Scientist: The surface the binder covers is mostly helical, with a loop alongside, on a DUF1311 domain-containing protein. The binder is a nanobody, and both chains are numbered sequentially.
Target sequence: MRAYILTIALALSTSSSFAVSTCDSMPTKNQRMDCWSNLIGDYQREAEEYAFAVQESKKVPANVKHAVEEKHQAISNDANARCRKDELGYPENTCYIQQIQMFKDFTYKQTSKFGVPDKRLN
Starting binder sequence: QVQLQESGGGLVQAGGSLRLSCAASGSTRRINNMGWYRQAPGKEREFVAGIARDGKPTYADSVKGRFTISRDNDTVYLQMNSLKPEDTAVYYCAASSLAVTMGRGYMAYWGQGTQVTVSS

Predicted structure:
């Protein structure tokens, strides 16, 4: 079980490495920056929509709604605490995306039993 | 969804002033950081100024002392004084629901931009 969980996490890291390769292969610095901004923006919007779906649910208990909101707001602090920093002192982009994905996984685990649709991929 | 609308751009002589505004609408309760970026023709988009929900401002070195960012709920303002021809650019408003470092440009929502032109 724990070994398979670690293997699944490495597979998710491989997917993140592919996304990094795509943006970093853009020919100009502006294109690379725009690629990263759009990609991270998409992940942030997906996380916000998942958190919003939880808050709108009539079936999710208030304490679970609160836990999801706290976890959502913690993403940036978690990235700062956990991620290797680039030369400018910002969390590495793929690690930041992983923190967003961990929020989505947490949200699924806490809320799927109350009928909240799985939004980990949307 | 969050929509951002800039206003206040225009043509001004060097040494003059402009005040940009950006109003957020839609699902704005969760907006944390708001700020301004700019892009001159043929140049990289760059951070200008940002402000968190707690009112803490951050400035690019090139505008420090000349520009002032302020915020009233979900509207952000950029007071631009002592304008230089080098400030000529399209200015974009941006926002994020997360408390992120704005200098990196990790912003989820972007406006369409407003042109600022500073003549010699």
């Amino acid at each position: 079980m724990r070994a398979y969980i670690l293997t699944i996490a490495l597979a998710l890291s491989t997917s993140s490495s592919f996304a990094v390769s795509t943006c970093d292969s853009m020919p100009t610095k502006n294109q690379r920056m725009d690629c990263w901004s759009n990609l991270i923006g998409d992940y942030q919007r997906e996380a916000e929509e998942y958190a919003f779906a939880v808050q709108e649910s009539k079936k999710v208990p208030a304490n679970v709604k609160h836990a999801v909101e706290e976890k959502h707001q913690a993403i940036s602090n978690d990235a700062n605490a956990r991620c290797r920093k680039d030369e400018l002192g910002y969390p590495e982009n793929t690690c930041y995306i992983q923190q967003i994905q961990m929020f989505k996984d947490f949200t699924y685990k806490q809320t799927s039993k109350f009928g909240v649709p799985d939004k980990r991929l949307n | 969804q969050v929509q951002l609308q800039e206003s206040g751009g225009g043509l001004v002589q060097a040494g003059g002033s402009l005040r940009l505004s950006c109003a957020a609408s839609g699902s704005t309760r969760r907006i944390n950081n708001m700020g301004w970026y700019r892009q001159a023709p043929g140049k990289e988009r760059e951070f200008v100024a940002g402000i968190a929900r707690d009112g803490k401002p951050t400035y690019a070195d090139s505008v420090k002392g000349r520009f002032t960012i302020s915020r009233d709920n979900d509207t952000v303002y950029l007071q631009m004084n002592s304008l230089k021809p080098e400030d000529t650019a399209v200015y974009y408003c941006a926002a994020s629901s997360l408390a992120v470092t704005m200098g990196r440009g990790y912003m989820a929502y972007w406006g369409q931009g407003t042109q600022v032109t500073v003549s010699s």
What does that surface offer?

Colleague: A mixture. Acidic residues (Asp34, Glu48, Glu49, Glu69, Asp86) lie among basic ones (Lys29, Arg45) and greasy or aromatic ones (Met33, Ile40, Phe52, Ile75, Tyr90, Tyr96). The structures are computed, and the effects on binding, however believable, are only predictions too.

Scientist: The first candidate carries L98G/Y106F, both in CDR3. One swap removes a greasy side chain; the other strips a hydroxyl from an aromatic ring. What happens?

Colleague: Predicted affinity decreases, so the parent sequence stays as it is. Neither the parent nor the candidate has a reliably modelled pose, so contacts can't explain the drop. Losing leucine's greasy bulk may contribute, but the two swaps aren't separated.

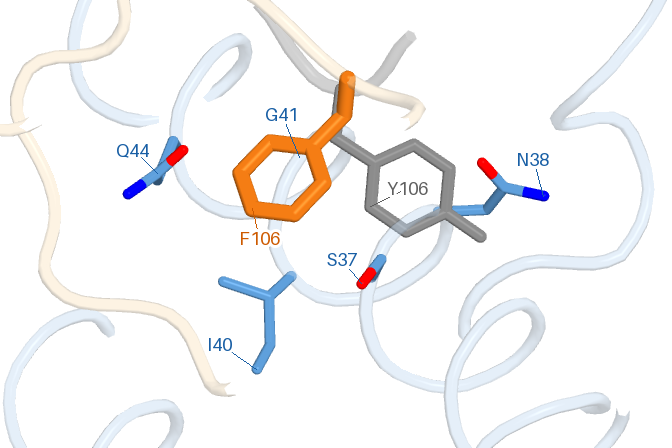
Close-up of Y106F, with the old binder laid onto the new pose: old side chain gray, new one orange, and target residues Ser37, Asn38, Ile40, Gly41 and Gln44 blue. In every panel, a dashed line is a polar contact in that particular model; the description keeps to bonds found in a majority of the models.

Scientist: Next is R104F, also in CDR3, trading a long positive side chain for an aromatic one.

Colleague: This swap is expected to reduce affinity, and it isn't kept. The pose is uncertain on both sides of the change, so there is no dependable contact to point to. The lost positive charge is a possible reason, given how many acidic residues the target shows here.

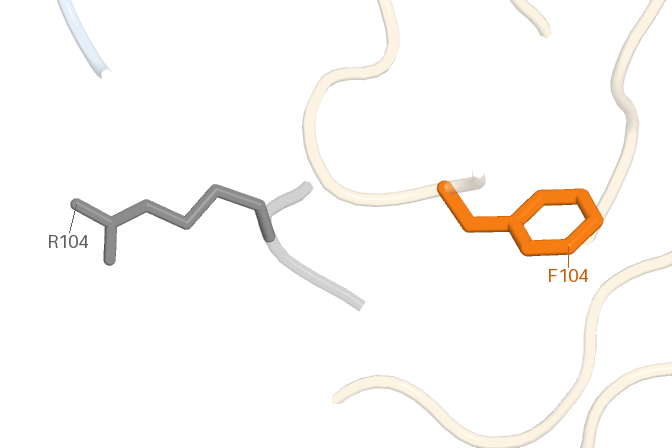
Close-up of R104F, with the old binder laid onto the new pose; no target residue is close enough to be drawn.

Scientist: And S27N in CDR1, one small polar residue for another?

Colleague: Predicted affinity stays about the same, and the parent sequence keeps Ser27. The model gives no trustworthy contact for either residue. Such a mild change in size and polarity may simply matter little.

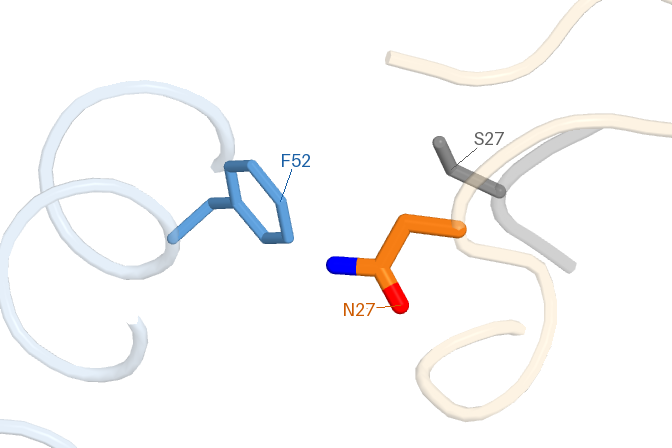
Close-up of S27N, with the target's Phe52 drawn.

Scientist: Now a pair: N32R in CDR1 with G103E in CDR3. Each adds a charge, one positive and one negative.

Colleague: The pair is predicted to boost binding, and both swaps enter the parent sequence. Before, neither position had a dependable pose; now the binder's Arg32 lies against the target's Gln73, while Glu103 only grazes Tyr90. Arg32 has the fuller contact, but the swaps came together, so the credit can't be divided.

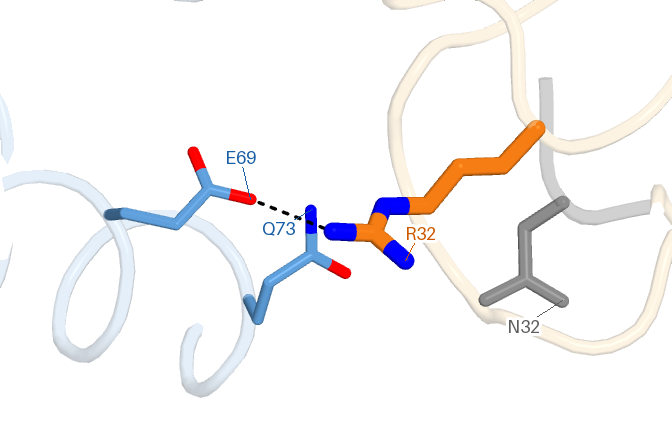
Close-up of N32R, with the target's Glu69 and Gln73 drawn.

Scientist: Position 104 again, this time R104L: greasy, but not aromatic.

Colleague: Predicted affinity decreases, so Arg104 stays. In the parent sequence it rests against the target's Tyr90; with Leu104 the model no longer settles on a reliable placement. Leucine and phenylalanine both lack arginine's charge, which may be why neither suits this position.

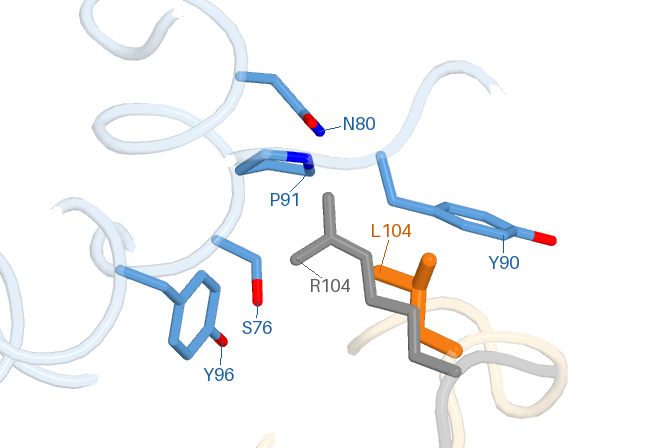
Close-up of R104L, with the target's Ser76, Asn80, Tyr90, Pro91 and Tyr96 drawn.

Scientist: What about R30L/S96D? The first swap removes a positive charge from CDR1, the second adds a negative one to CDR3.

Colleague: Together they are expected to reduce affinity, and neither is carried forward. Arg30 had been lying against the target's Phe52 and forming a salt bridge with Glu69, while Ser96 made only slight contact with Glu48. Both positions lose their dependable contacts. Leucine can't replace that salt bridge, and Asp96 puts a negative charge near an acidic residue; either could contribute.

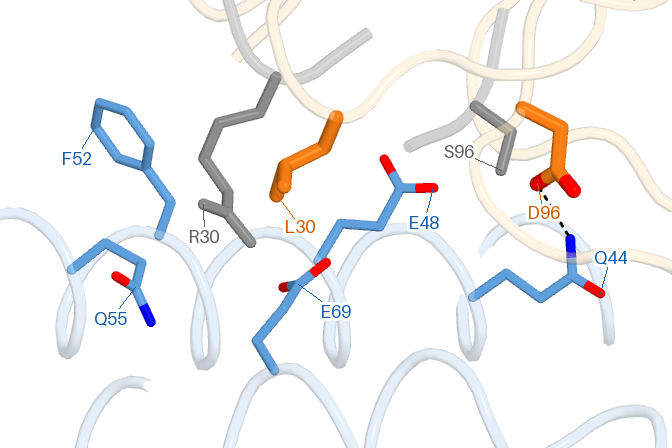
Close-up of R30L and S96D, with the target's Gln44, Glu48, Phe52, Gln55 and Glu69 drawn.

Scientist: S97H in CDR3 comes alone, replacing a small side chain with a ring.

Colleague: It is predicted to boost binding, and His97 joins the parent sequence. Ser97 hydrogen-bonded to the target's Glu48 through its side chain and to Glu48 and Gln73 through its backbone. His97 keeps the backbone bond to Gln73 and lies against Glu48 instead. Nearby, the binder's Arg30 gains a salt bridge with Glu48, though a few contacts elsewhere disappear, including Ser27 against Phe52. The larger ring probably covers more of the surface.

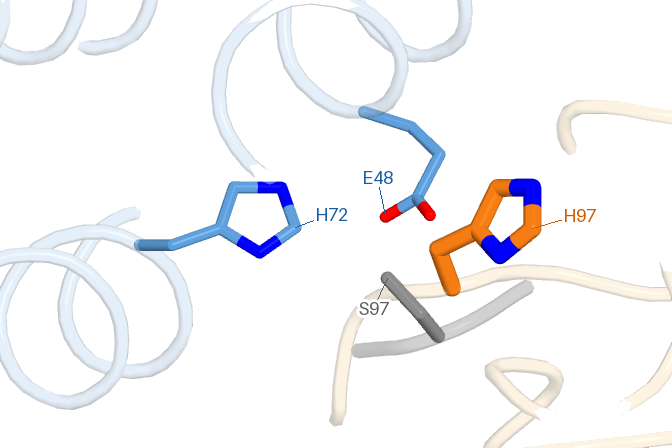
Close-up of S97H, with the target's Glu48 and His72 drawn.

Scientist: Two residues along, A99D puts a negative charge in place of a small methyl group.

Colleague: Predicted affinity increases, and Asp99 is kept. Ala99 had only a light touch on the target's Gln73 and Ser76; at Asp99 the backbone now hydrogen-bonds to Ser76. Because that bond doesn't come from the new side chain, the contacts don't show what the acid itself adds.

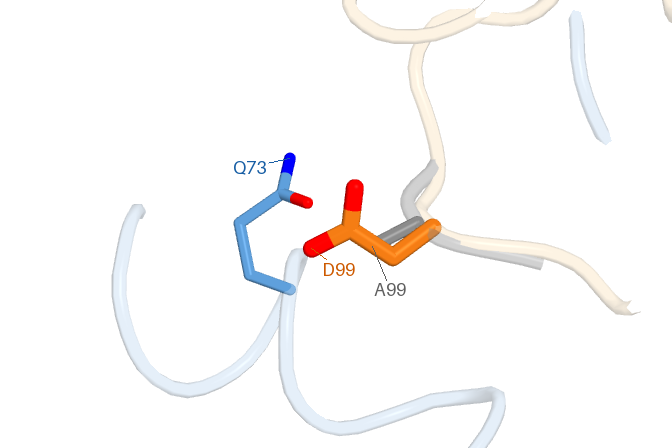
Close-up of A99D, with the target's Gln73 drawn.

Scientist: The next candidate has H97S/A108S: serine returns at 97, and a hydroxyl is added at 108, further along CDR3.

Colleague: It is expected to reduce affinity by a large margin, so both swaps are dropped. Ser97 regains a side-chain hydrogen bond to the target's Glu48 and still touches it. At 108, alanine's backbone bonds to Gln44 and Arg45 give way to serine merely resting against Arg45. Those lost bonds may matter, but this pair can't show which swap does the harm.

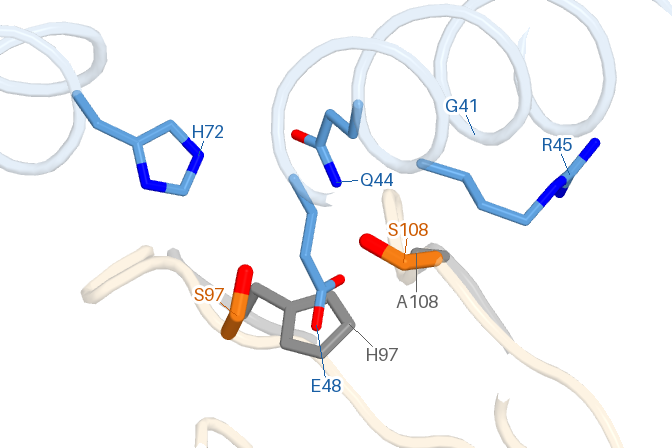
Close-up of H97S and A108S, with the target's Gly41, Gln44, Arg45, Glu48 and His72 drawn.

Scientist: Then S27Y/A108S, with a large aromatic in CDR1 beside the same serine.

Colleague: Predicted affinity again falls far below the parent sequence's, and neither swap stays. Tyr27 does find the target's Phe52, where Ser27 had no steady contact. Ser108 hydrogen-bonds to Gln44 and Glu48 but keeps only the backbone bond to Arg45. Meanwhile, the binder's Arg30 loses its packing against Glu48 and Phe52. The new aromatic contact evidently doesn't make up for the rest, though the pair leaves the blame unassigned.

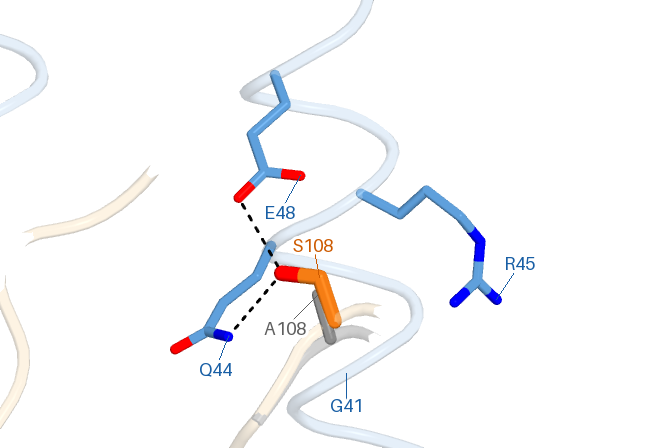
Close-up of A108S from the S27Y/A108S candidate, with the target's Gly41, Gln44, Arg45 and Glu48 drawn.

Scientist: So what does A108S do by itself?

Colleague: Alone, it is predicted to diminish binding severely, and Ala108 remains. The serine gains a side-chain hydrogen bond to the target's Gln44 and keeps the backbone bond to Arg45, but the backbone bond to Gln44 goes. The binder's Lys43 and Arg45 also lose hydrogen bonds, to the target's Asn30 and Ser37. One extra polar contact seems a poor trade for this small, nonpolar residue.

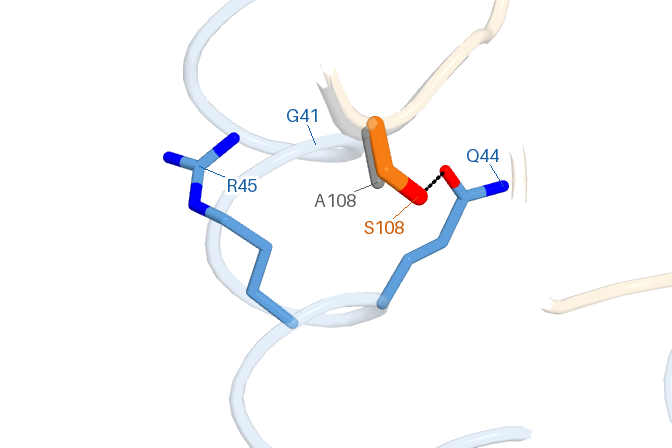
Close-up of A108S as a single swap, with the target's Gly41, Gln44 and Arg45 drawn.

Scientist: Another pair: R29W in CDR1, charge for a broad aromatic, and G105R in CDR3, no side chain for a long positive one.

Colleague: Predicted affinity increases, and both swaps are carried forward. Arg29 gives up a salt bridge with the target's Glu56, while Trp29 lies against Phe52 and Gln55. Gly105 scarcely met Ser37; Arg105 reaches Met33, Ser37, Ile40 and Tyr90, pairs with Asp86 and hydrogen-bonds to Asn93. Arg105's opposite charge plausibly suits Asp86, but no candidate tests it apart from Trp29. The Lys43 bond to Asn30 is missing here too, so its loss alone needn't spoil a design.

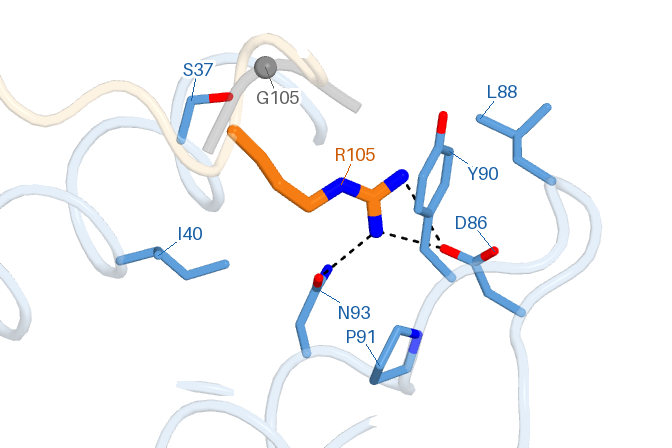
Close-up of G105R, with the target's Ser37, Ile40, Asp86, Leu88, Tyr90, Pro91 and Asn93 drawn.

Scientist: At the end of CDR3, Y109E exchanges an aromatic ring for a negative charge.

Colleague: This one is predicted to boost binding, and Glu109 enters the parent sequence. Tyr109 rested against the target's Arg45; Glu109 forms a salt bridge with it, a natural match of opposite charges. Trp29 also shifts, leaving Phe52 and Gln55 for Arg45 and Glu48, while the binder's Thr28 takes up contact with Phe52.

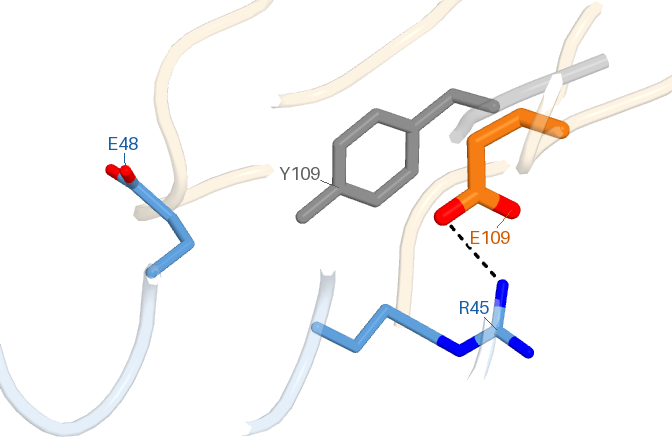
Close-up of Y109E, with the target's Arg45 and Glu48 drawn.

Scientist: Back to 104 with R104H, a shorter side chain that is still polar and can carry a positive charge.

Colleague: Predicted affinity is essentially unchanged, so the parent sequence keeps Arg104. That arginine hydrogen-bonds to the target's Asn30, touches Met33 and forms a salt bridge with Asp34. His104 loses Asn30 but keeps Met33 and hydrogen-bonds to Asp34, to which the binder's own Arg45 now adds a salt bridge. Keeping a polar link to Asp34 may be what spares histidine the losses seen with phenylalanine and leucine.

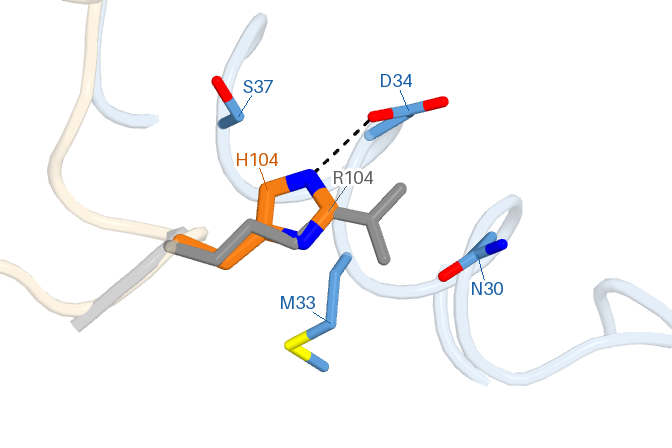
Close-up of R104H, with the target's Asn30, Met33, Asp34 and Ser37 drawn.

Scientist: Does A108S fare any differently now that the surroundings have changed?

Colleague: It is still expected to reduce affinity, though less drastically than before, and Ala108 stays. Both residues touch the target's Gly41 and keep the backbone bond to Arg45. Serine even adds packing and a hydrogen bond to Gln44, so the listed contacts don't explain the loss. A cost of burying the extra hydroxyl is one possibility.

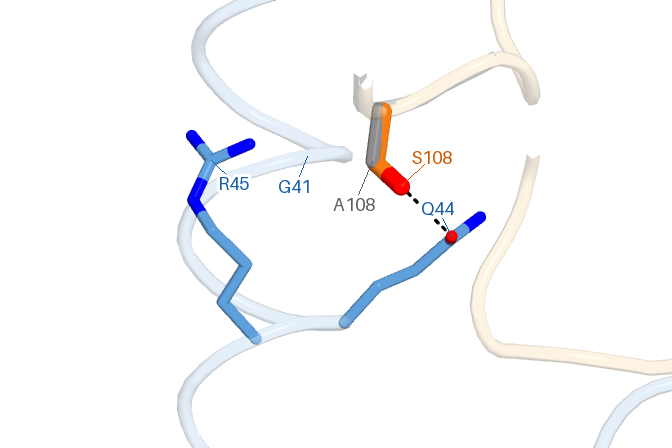
Close-up of A108S in the later parent sequence, with the target's Gly41, Gln44 and Arg45 drawn.

Scientist: And W29F/E103G, a smaller aromatic in CDR1 and a lost acid in CDR3?

Colleague: Predicted affinity drops sharply, and neither swap is adopted. In the parent sequence, Trp29 covers the target's Arg45, Glu48 and Glu49, and Glu103 lies against Tyr90. The candidate has no dependable placement for either new residue. Both swaps remove side-chain bulk, a likely handicap, but their shares can't be told apart.

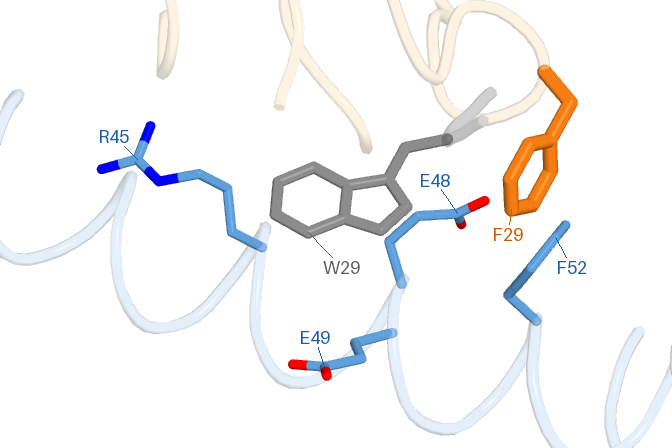
Close-up of W29F, with the variant laid onto the earlier design's pose and the target's Arg45, Glu48, Glu49 and Phe52 drawn.

Scientist: Which design comes out on top overall?

Colleague: The parent sequence as it stands after Y109E, carrying R29W, N32R, S97H, A99D, G103E, G105R and Y109E. Its predicted affinity is far above the starting design's, and its modelled pose is now a confident one.
Final binder sequence: QVQLQESGGGLVQAGGSLRLSCAASGSTWRIRNMGWYRQAPGKEREFVAGIARDGKPTYADSVKGRFTISRDNDTVYLQMNSLKPEDTAVYYCAASHLDVTMERRYMAEWGQGTQVTVSS

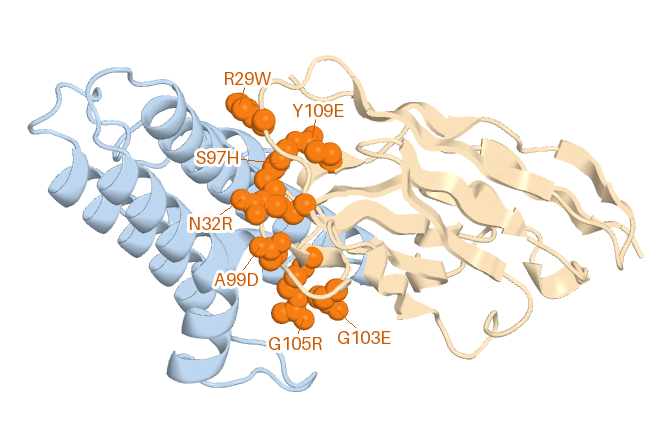
The whole final complex, with the target pale blue, the binder pale orange and the side chains that differ from the start shown as orange spheres.

Scientist: What, then, does this target want from a binder?

Colleague: The predictions favor matching its charges while covering its greasy patches. In CDR1, Arg30 and Arg32 both pair with the target's Glu69, and Arg30 also pairs with Glu48, so positive side chains look suitable there. A broad tryptophan at 29 covers Arg45, Glu48 and Glu49, though its value was only ever tested alongside other swaps.

In CDR3, position 104 favors a polar side chain able to carry positive charge: arginine and histidine score alike, while phenylalanine and leucine do worse. Arg105 answers Asp86, and Glu109 answers the target's Arg45; only the latter has support as a single swap. His97 is favored over serine. Leu98 sits among Gln44, His72, Ile75, Tyr96 and Ile100, which suggests keeping it greasy, although its one test also changed Tyr106.

The clearest thing to avoid is serine at 108: it lowers predicted affinity both alone and in pairs, even when it gains a hydrogen bond, so small, nonpolar alanine is the safer choice. Removing charge at 104 also looks unwise, and so, less certainly, does removing it at 30. An added contact is no guarantee of a better binder.